# Reshaping a nanobody against a DUF6968 protein

Target, a DUF6968 domain-containing protein from Hyphomicrobiales: MLIAHRDLTFVTASKDTLKVPVCLFAPEGSDKHWWCRYTIGWPDGTYASKGYGVDQFQAIWHTMQKIGSDIYFSDYHKAGRLYFENSGSGYGFPVPKSARNLLVGDDKRFDG

Starting nanobody, numbered sequentially rather than by an antibody scheme: DVQLVESGGGLVQAGGSLRLSCAASGFTLSDYNTYWGRQAPGKGREWVSGILRFDGDGYYADSVKGRFTISRDNAKNTLYLQMNNLKPEDTALYYCARRDKEDLLFDYWGQGTQVTVSS

The two are predicted to dock like this:
């Protein structure tokens, strides 16, 4: 079940824009093993993965951090052609502590 | 089998230029996001420059912007890195790599070619 979505924007070399949908799905699992699926609709192919936690809250939190990390480590972010709302304003996802130095714009104002 | 074979490294004086080549086999280079990375002695791997599959534009780490140019020859299935105004801190093993489309845990990379910049 889809529980959240956000469209990022990718700018092509010809200056056209494409939507990059980010989708988060409801946690699944039992006992101490929970996971959330997510997708990122990159311009040339949809990426799917999941984050894990010991309960539903931790699974959601870790998955949001994984989404943030995947965006910042992506070739699309590195190329400077990916944004949410405004170029350079960040993407509105948390990242793991080890990736906080990569944050730009409004993302820098989150304490995590 | 997927293979990436780098060449063109060597010893060069500071201020000099080199052109690295990466011959790809077992896949079509333009079907994947590809990049050059480097590893200096005793340091971790550093991403240097990449080309997006989607439209073939090159992009660069700040440390090499304006000095290095990445390009791709689709007919030769070869990725290039033109390195100008080389500095001693550019000394490293340079390797090319391909992103996997479906599993971001896997990059395919070659053995690398050594670049040594003397002052």
């Amino acid at each position: 079940m889809l529980i959240a979505h956000r469209d990022l924007t990718f700018v092509t070399a010809s200056k056209d824009t494409l939507k990059v949908p980010v989708c988060l799905f409801a946690p699944e699992g039992s006992d101490k093993h929970w996971w959330c699926r997510y997708t990122i609709g990159w311009p040339d192919g949809t990426y799917a993965s999941k984050g894990y936690g010991v309960d539903q809250f931790q699974a959601i939190w870790h998955t949001m951090q994984k989404i943030g990390s995947d965006i910042y480590f992506s070739d699309y972010h590195k190329a400077g052609r990916l944004y949410f709302e405004n170029s350079g304003s960040g993407y509105g996802f948390p990242v793991p502590k080890s990736a906080r130095n990569l944050l730009v714009g409004d993302d820098k104002r989150f304490d995590g | 089998d997927v293979q990436l074979v780098e060449s063109g490294g060597g010893l060069v004086q500071a201020g000099g230029s080199l052109r690295l080549s990466c011959a790809a086999s077992g896949f079509t280079l333009s079907d994947y996001n590809t990049y050059w990375g480097r590893q200096a002695p005793g340091k971790g791997r550093e991403w240097v420059s990449g080309i997006l599959r989607f439209d073939g534009d090159g992009y660069y780490a700040d440390s090499v912007k304006g000095r290095f140019t990445i390009s791709r020859d689709n007919a030769k299935n070869t990725l290039y890195l033109q390195m100008n105004n080389l500095k001693p801190e550019d000394t490293a093993l340079y390797y090319c790599a391909r992103r996997d489309k479906e599993d971001l845990l896997f990059d395919y990379w070659g053995q690398g070619t050594q670049v040594t910049v003397s002052s």

All the complexes here are models, and the binding outcomes drawn from them are predictions rather than measurements.

## 1. Phe54Ile

Phe54 sits in the binder's CDR2 and has no assignable contacts, because the starting design does not dock convincingly. The isoleucine variant outperforms it in silico and becomes the current lead. Ile54 rests against target Phe10 and Pro43, a nonpolar patch that probably accommodates a compact, branched side chain more easily than an aromatic ring.

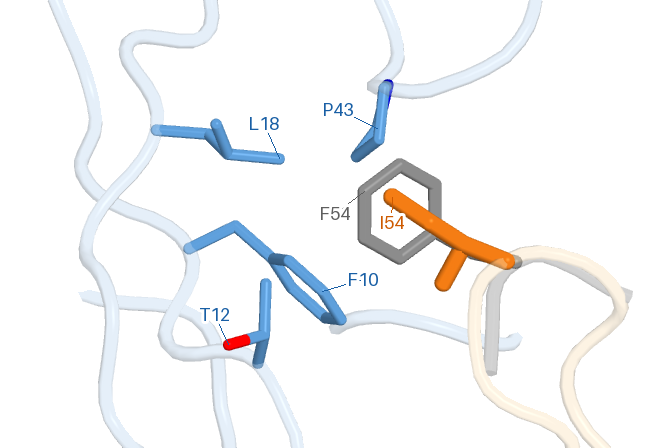
Phe54Ile, with the old side chain in gray, the new one in orange, and target Phe10, Thr12, Leu18 and Pro43 in blue. These views use one predicted model apiece and draw its polar contacts as dashes; a bond that most other predictions lack is treated as absent in the text.

## 2. Asp55Phe

Next along CDR2, Asp55 lies against target Ala13, hydrogen-bonds to its backbone and forms a salt bridge with target Arg81. Phenylalanine here is predicted to weaken binding and is not kept. The nanobody loses its defined placement, plausibly because a phenyl ring can supply neither the hydrogen bond nor the charge.

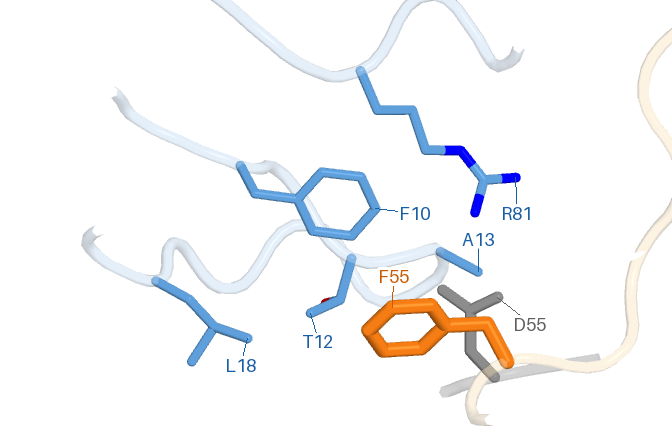
Asp55Phe beside target Thr12, Ala13 and Arg81.

## 3. Asn33Leu

Asn33, in CDR1, sits against target Asp75 and hydrogen-bonds to both it and Tyr76. The change to leucine is computed to be strongly unfavorable, and no reliable complex emerges. Leucine is close to asparagine in shape, so the likely cost is covering polar target groups while removing their hydrogen-bond partner.

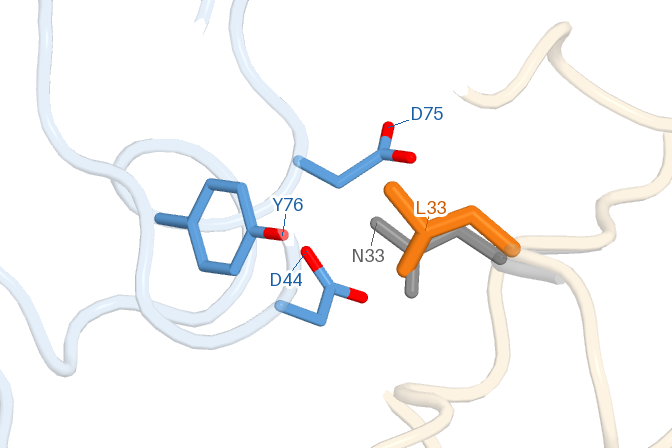
Asn33Leu with target Asp44, Asp75 and Tyr76.

## 4. Leu52Tyr

Leu52 of CDR2 nestles among target Phe10, Asp75, Tyr76 and Ala79, between a strand and a helix. With tyrosine there, the nanobody is much less likely to bind, by the model. Its position becomes uncertain, and a reasonable inference is that the long, rigid ring cannot fit the space leucine fills.

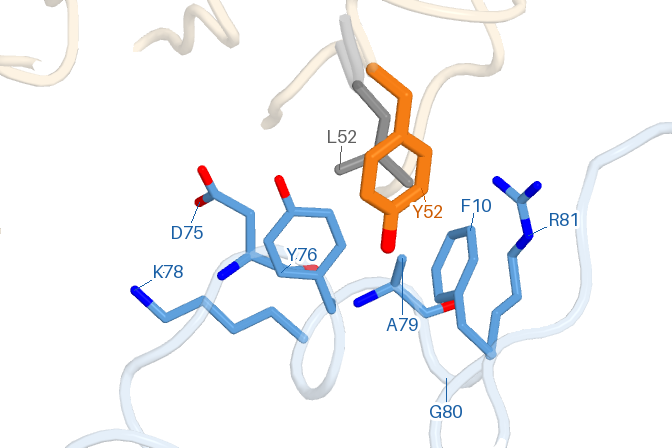
Leu52Tyr laid onto the earlier design's pose, among target Phe10, Asp75, Tyr76 and Ala79.

## 5. Asp55Tyr

Tyrosine now replaces the CDR2 aspartate that links the target's Ala13 backbone and Arg81. This variant underperforms the current lead by a wide margin in silico, with no trustworthy docking. Tyrosine offers a hydroxyl, but it is uncharged and probably reaches too far to stand in for the short carboxylate.

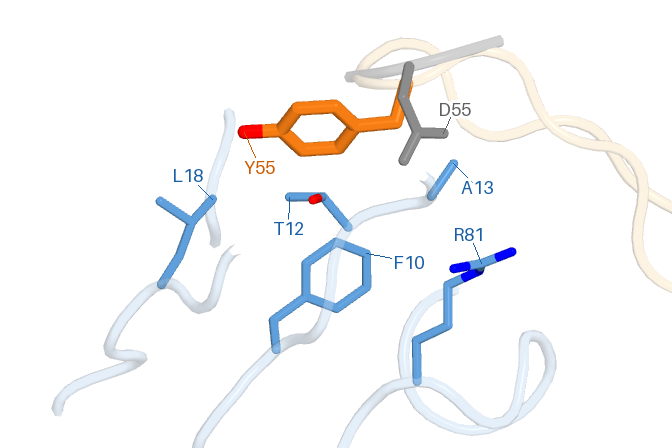
Asp55Tyr near target Phe10, Ala13 and Arg81.

## 6. Asp57Ser

Asp57, also in CDR2, contacts target Ala13 and Arg81 and makes its own salt bridge to that arginine. Serine is predicted to strengthen binding and joins Ile54 in the current lead. Ser57 hydrogen-bonds to Arg81, while binder Leu52 loses its contact with target Ala79. With binder Asp55 already paired to the arginine, a neutral hydroxyl may keep a useful interaction without crowding negative charges together.

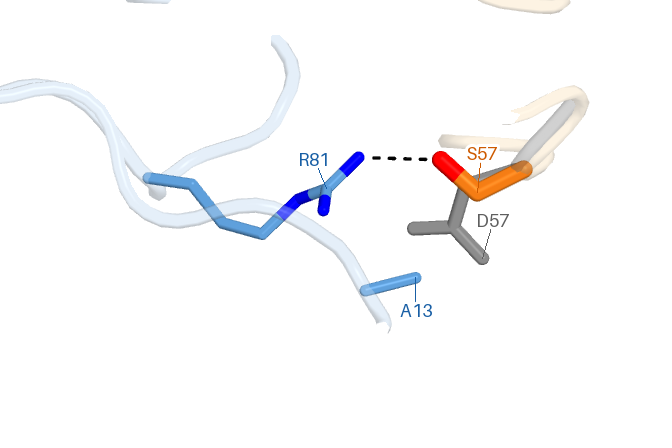
Asp57Ser alongside target Ala13 and Arg81.

## 7. Asn33Tyr

This change puts tyrosine in place of the CDR1 amide that hydrogen-bonds to target Asp75 and Tyr76. Predicted binding weakens sharply, and the model cannot settle on a complex. Although tyrosine can hydrogen-bond, its ring would likely carry the hydroxyl past those partners and crowd the target helix.

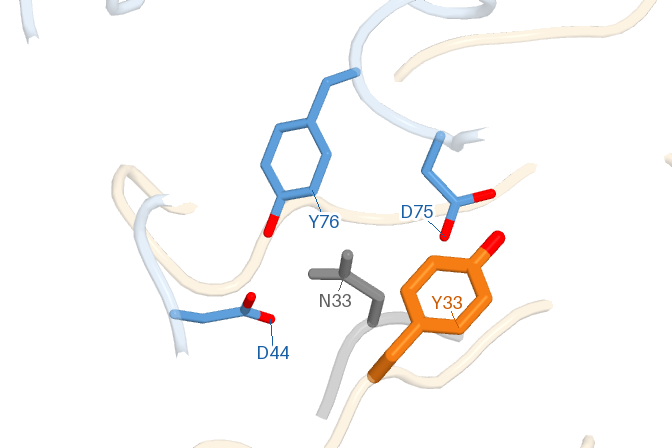
Asn33Tyr near target Asp44, Asp75 and Tyr76.

## 8. Ile54Trp

Binder Ile54, which leans on target Phe10 and Pro43, is exchanged for tryptophan. The result is computed to be highly unfavorable, so isoleucine stays. As with the original phenylalanine, there is no well-defined docking, which suggests that size and shape matter more at this patch than added hydrophobic surface.

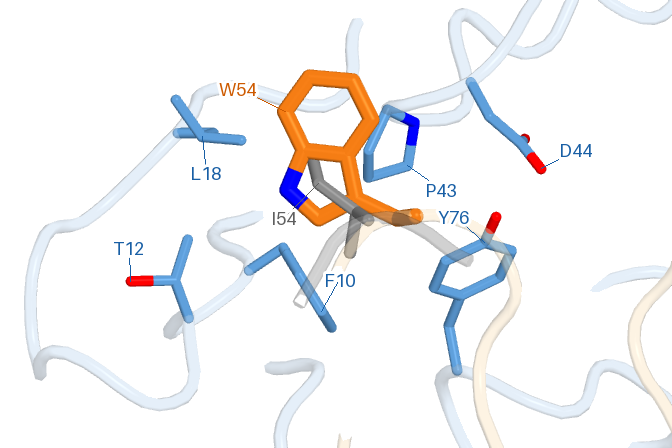
Ile54Trp among target Phe10, Pro43, Asp44 and Tyr76.

## 9. Asn33Asp

Aspartate keeps the outline of binder Asn33, the partner of target Asp75 and Tyr76, while turning its amide into a carboxylate. By the model, this variant is far less likely to bind, and its contacts cannot be assigned. The change removes a hydrogen-bond donor and would set a negative charge beside Asp75. Taken with leucine and tyrosine, it implies a need for a small, neutral, polar residue.

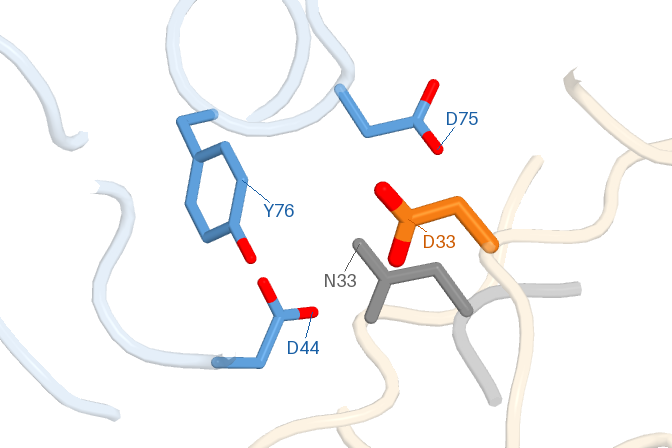
Asn33Asp beside target Asp44, Asp75 and Tyr76.

## 10. Leu105Ile

In CDR3, Leu105 only grazes target Tyr47 and Lys66. Its isomer isoleucine performs about equally in silico, and the current lead keeps leucine. Ile105 makes no persistent contact with the target, so the faint contacts it gives up were presumably contributing little in this design.

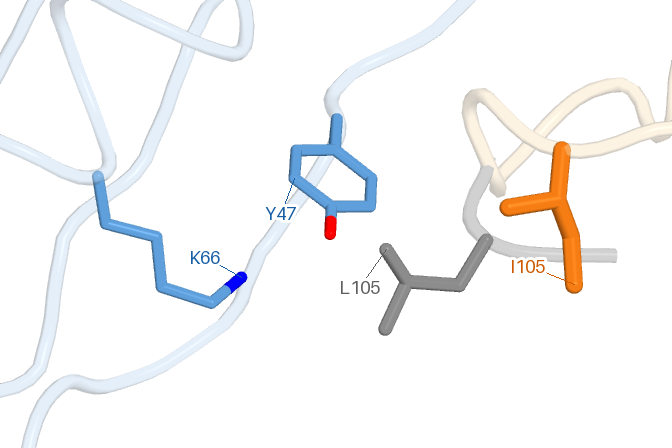
Leu105Ile with target Tyr47 and Lys66.

## 11. Arg99Tyr

Arg99 of CDR3 lies against target Asp75 and forms a salt bridge with it, while also approaching the like charge of target Lys78. Tyrosine is predicted to weaken binding greatly, leaving no dependable arrangement of the two proteins. The pairing with Asp75 appears to be worth more than any relief from repulsion by the lysine.

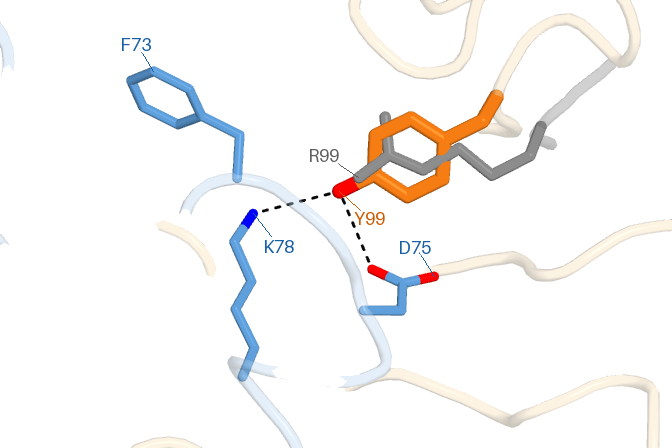
Arg99Tyr near target Phe73, Asp75 and Lys78.

## 12. Asp55Tyr

This CDR2 change recurs with Ser57 now in the binder, where Asp55 still engages the target's Ala13 backbone and Arg81. It is again computed to be very unfavorable, and the complex is unresolved. In this background, losing Asp55 leaves CDR2 with no acidic partner for Arg81, which may be part of the cost.

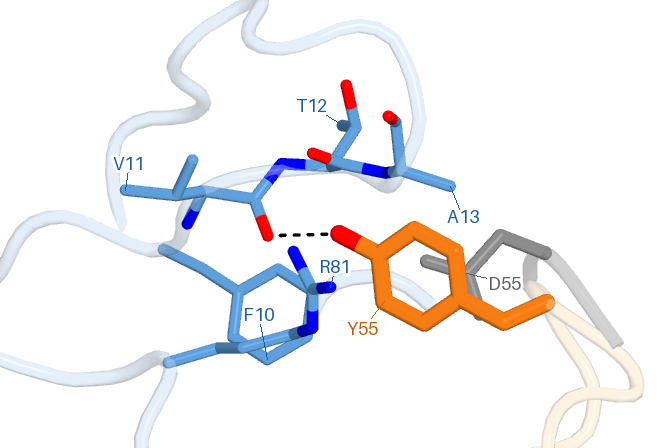
Asp55Tyr with target Val11, Thr12, Ala13 and Arg81.

## 13. Asp107Ser

Asp107, near the end of CDR3, has no lasting contact with the target. The serine variant is more likely to bind, by the model, and becomes the current lead. Ser107 also stays clear of the target, but binder Leu105 now rests on target Phe73. An indirect effect on loop shape or overall charge is possible, though the contacts do not establish the cause.

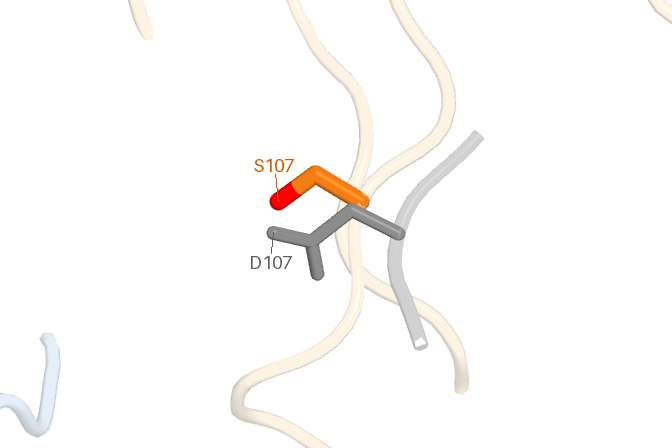
Asp107Ser, with no target residue close enough to draw.

## 14. Glu102Tyr

Glu102 in CDR3 just brushes target Tyr47. Replacing it with tyrosine leaves predicted binding essentially unchanged, and the change is not carried forward. Tyr102 meets Tyr47 just as lightly, and a new contact between binder Leu104 and target Tyr76 brings no evident gain. Position 102 seems too peripheral for this swap to matter.

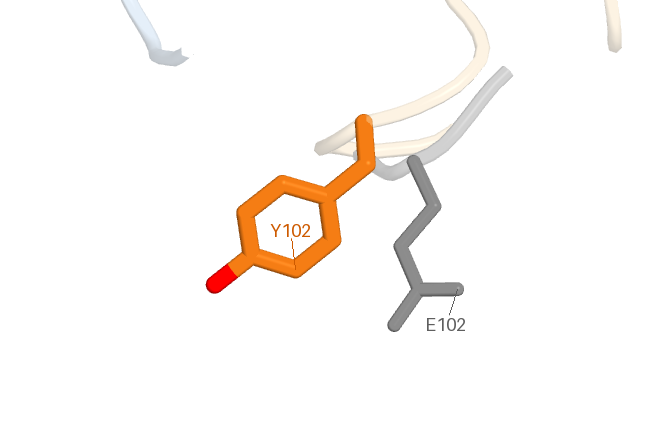
Glu102Tyr, with no target residue within drawing range.

## 15. Asp55Tyr

With both Ser57 and Ser107 in the binder, tyrosine again replaces the aspartate that holds target Ala13 and Arg81. The variant underperforms severely in silico and has no clear binding orientation. The altered CDR3 apparently cannot make up for the polar interactions lost from CDR2.

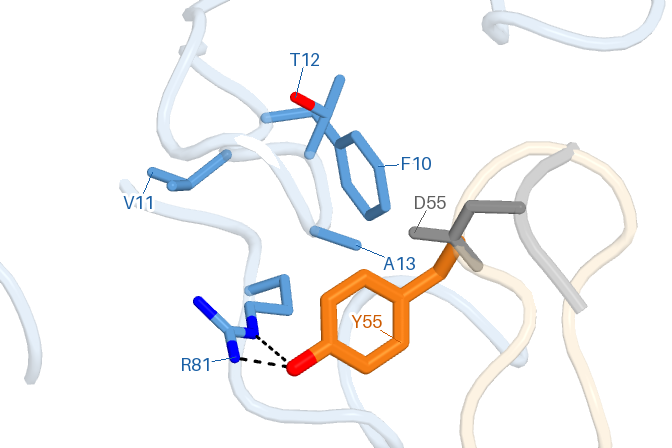
Asp55Tyr beside target Phe10, Val11, Ala13 and Arg81.

## 16. Leu52His

In the current lead, binder Leu52 touches target Phe10, Asp75 and Tyr76, with Ala79 back in reach. Histidine is computed to be markedly unfavorable, and no credible interface remains. Since it is smaller than the tyrosine tried here, bulk alone is an unlikely explanation. Both are flat rings bearing polar atoms, and the site seems to prefer an aliphatic side chain.

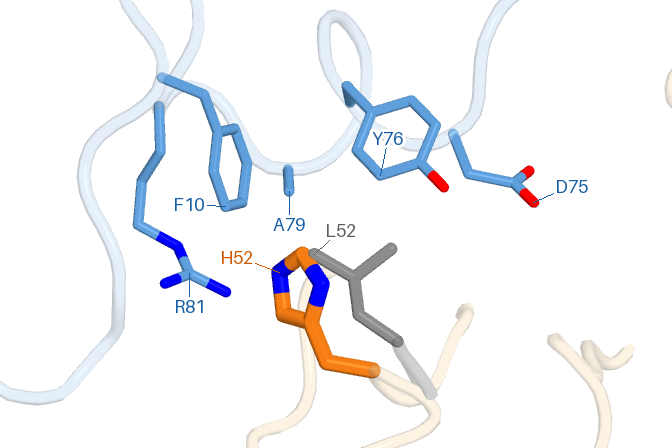
Leu52His laid onto the earlier design's pose, with target Phe10, Asp75, Tyr76 and Ala79.

## 17. Leu104Pro

Leu104 of CDR3 lies against target Trp42. Proline at this position is predicted to strengthen binding and is taken into the current lead. Pro104 sits against target Tyr47 instead. Proline rings often pair well with aromatic faces, and the restricted backbone may also steady the loop, but this variant cannot separate the two effects.

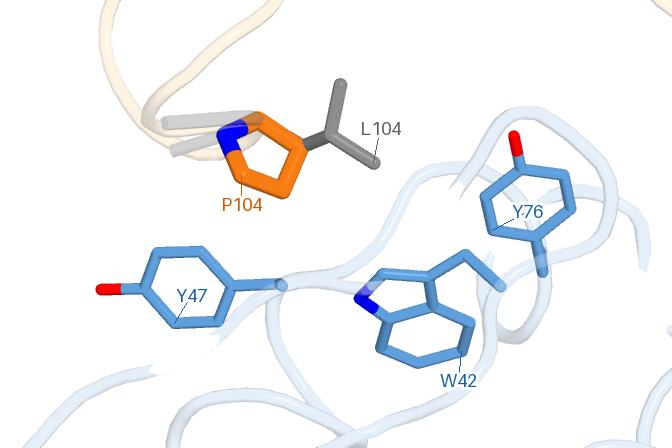
Leu104Pro among target Trp42, Tyr47 and Tyr76.

## 18. Glu102Tyr

Binder Glu102, still only skimming target Tyr47, is changed to tyrosine in the loop that now carries Pro104. The change is computed to be roughly neutral, so glutamate stays. Tyr102 makes the same glancing contact, which again suggests that the extra ring finds little to hold.

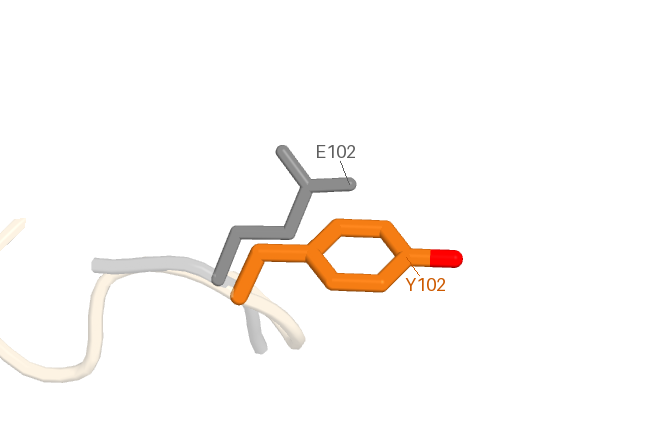
Glu102Tyr, with the target too distant for any of its residues to be drawn.

## The final design and what the target favors

The best design carries Phe54Ile, Asp57Ser, Leu104Pro and Asp107Ser. It far outperforms the start in silico, although its interface is modeled with only moderate confidence.

Final sequence: DVQLVESGGGLVQAGGSLRLSCAASGFTLSDYNTYWGRQAPGKGREWVSGILRIDGSGYYADSVKGRFTISRDNAKNTLYLQMNNLKPEDTALYYCARRDKEDPLFSYWGQGTQVTVSS

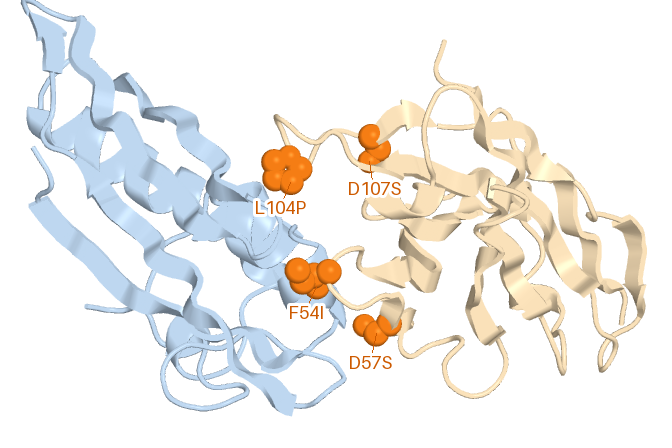
The whole final complex, with the target in pale blue, the binder in pale orange, and the side chains that differ from the start as orange spheres.

The predictions favor a binder that surrounds the target's helical Asp75 with polar partners. Binder Asn33 supplies a small, neutral amide to target Asp75 and Tyr76, and binder Arg99 supplies the countercharge. Binder Tyr59 also hydrogen-bonds to Asp75, while framework Trp47 meets target Lys78 and binder Arg53 pairs with target Asp44, but no variant tests these three residues.

Around target Phe10, the model prefers medium-sized aliphatic side chains, with leucine at binder position 52 and isoleucine at 54. At the target loops bearing Ala13 and Arg81, it prefers a short acid at binder position 55, supported by a neutral serine at 57.

The later part of CDR3 appears more accommodating. In the final model, binder Asp103 and Pro104 lie against target Tyr47, and binder Leu105 against target Asp70 and Phe73. Proline is favored at 104 and serine at 107, the latter without touching the target, while the swaps tried at 102 and 105 make little difference.

By these predictions, the things to avoid are aromatic replacements at binder positions 33, 52, 54, 55 and 99, and a nonpolar or acidic side chain at 33. At the center of this interface, the model favors matched size, charge and hydrogen bonding over added bulk.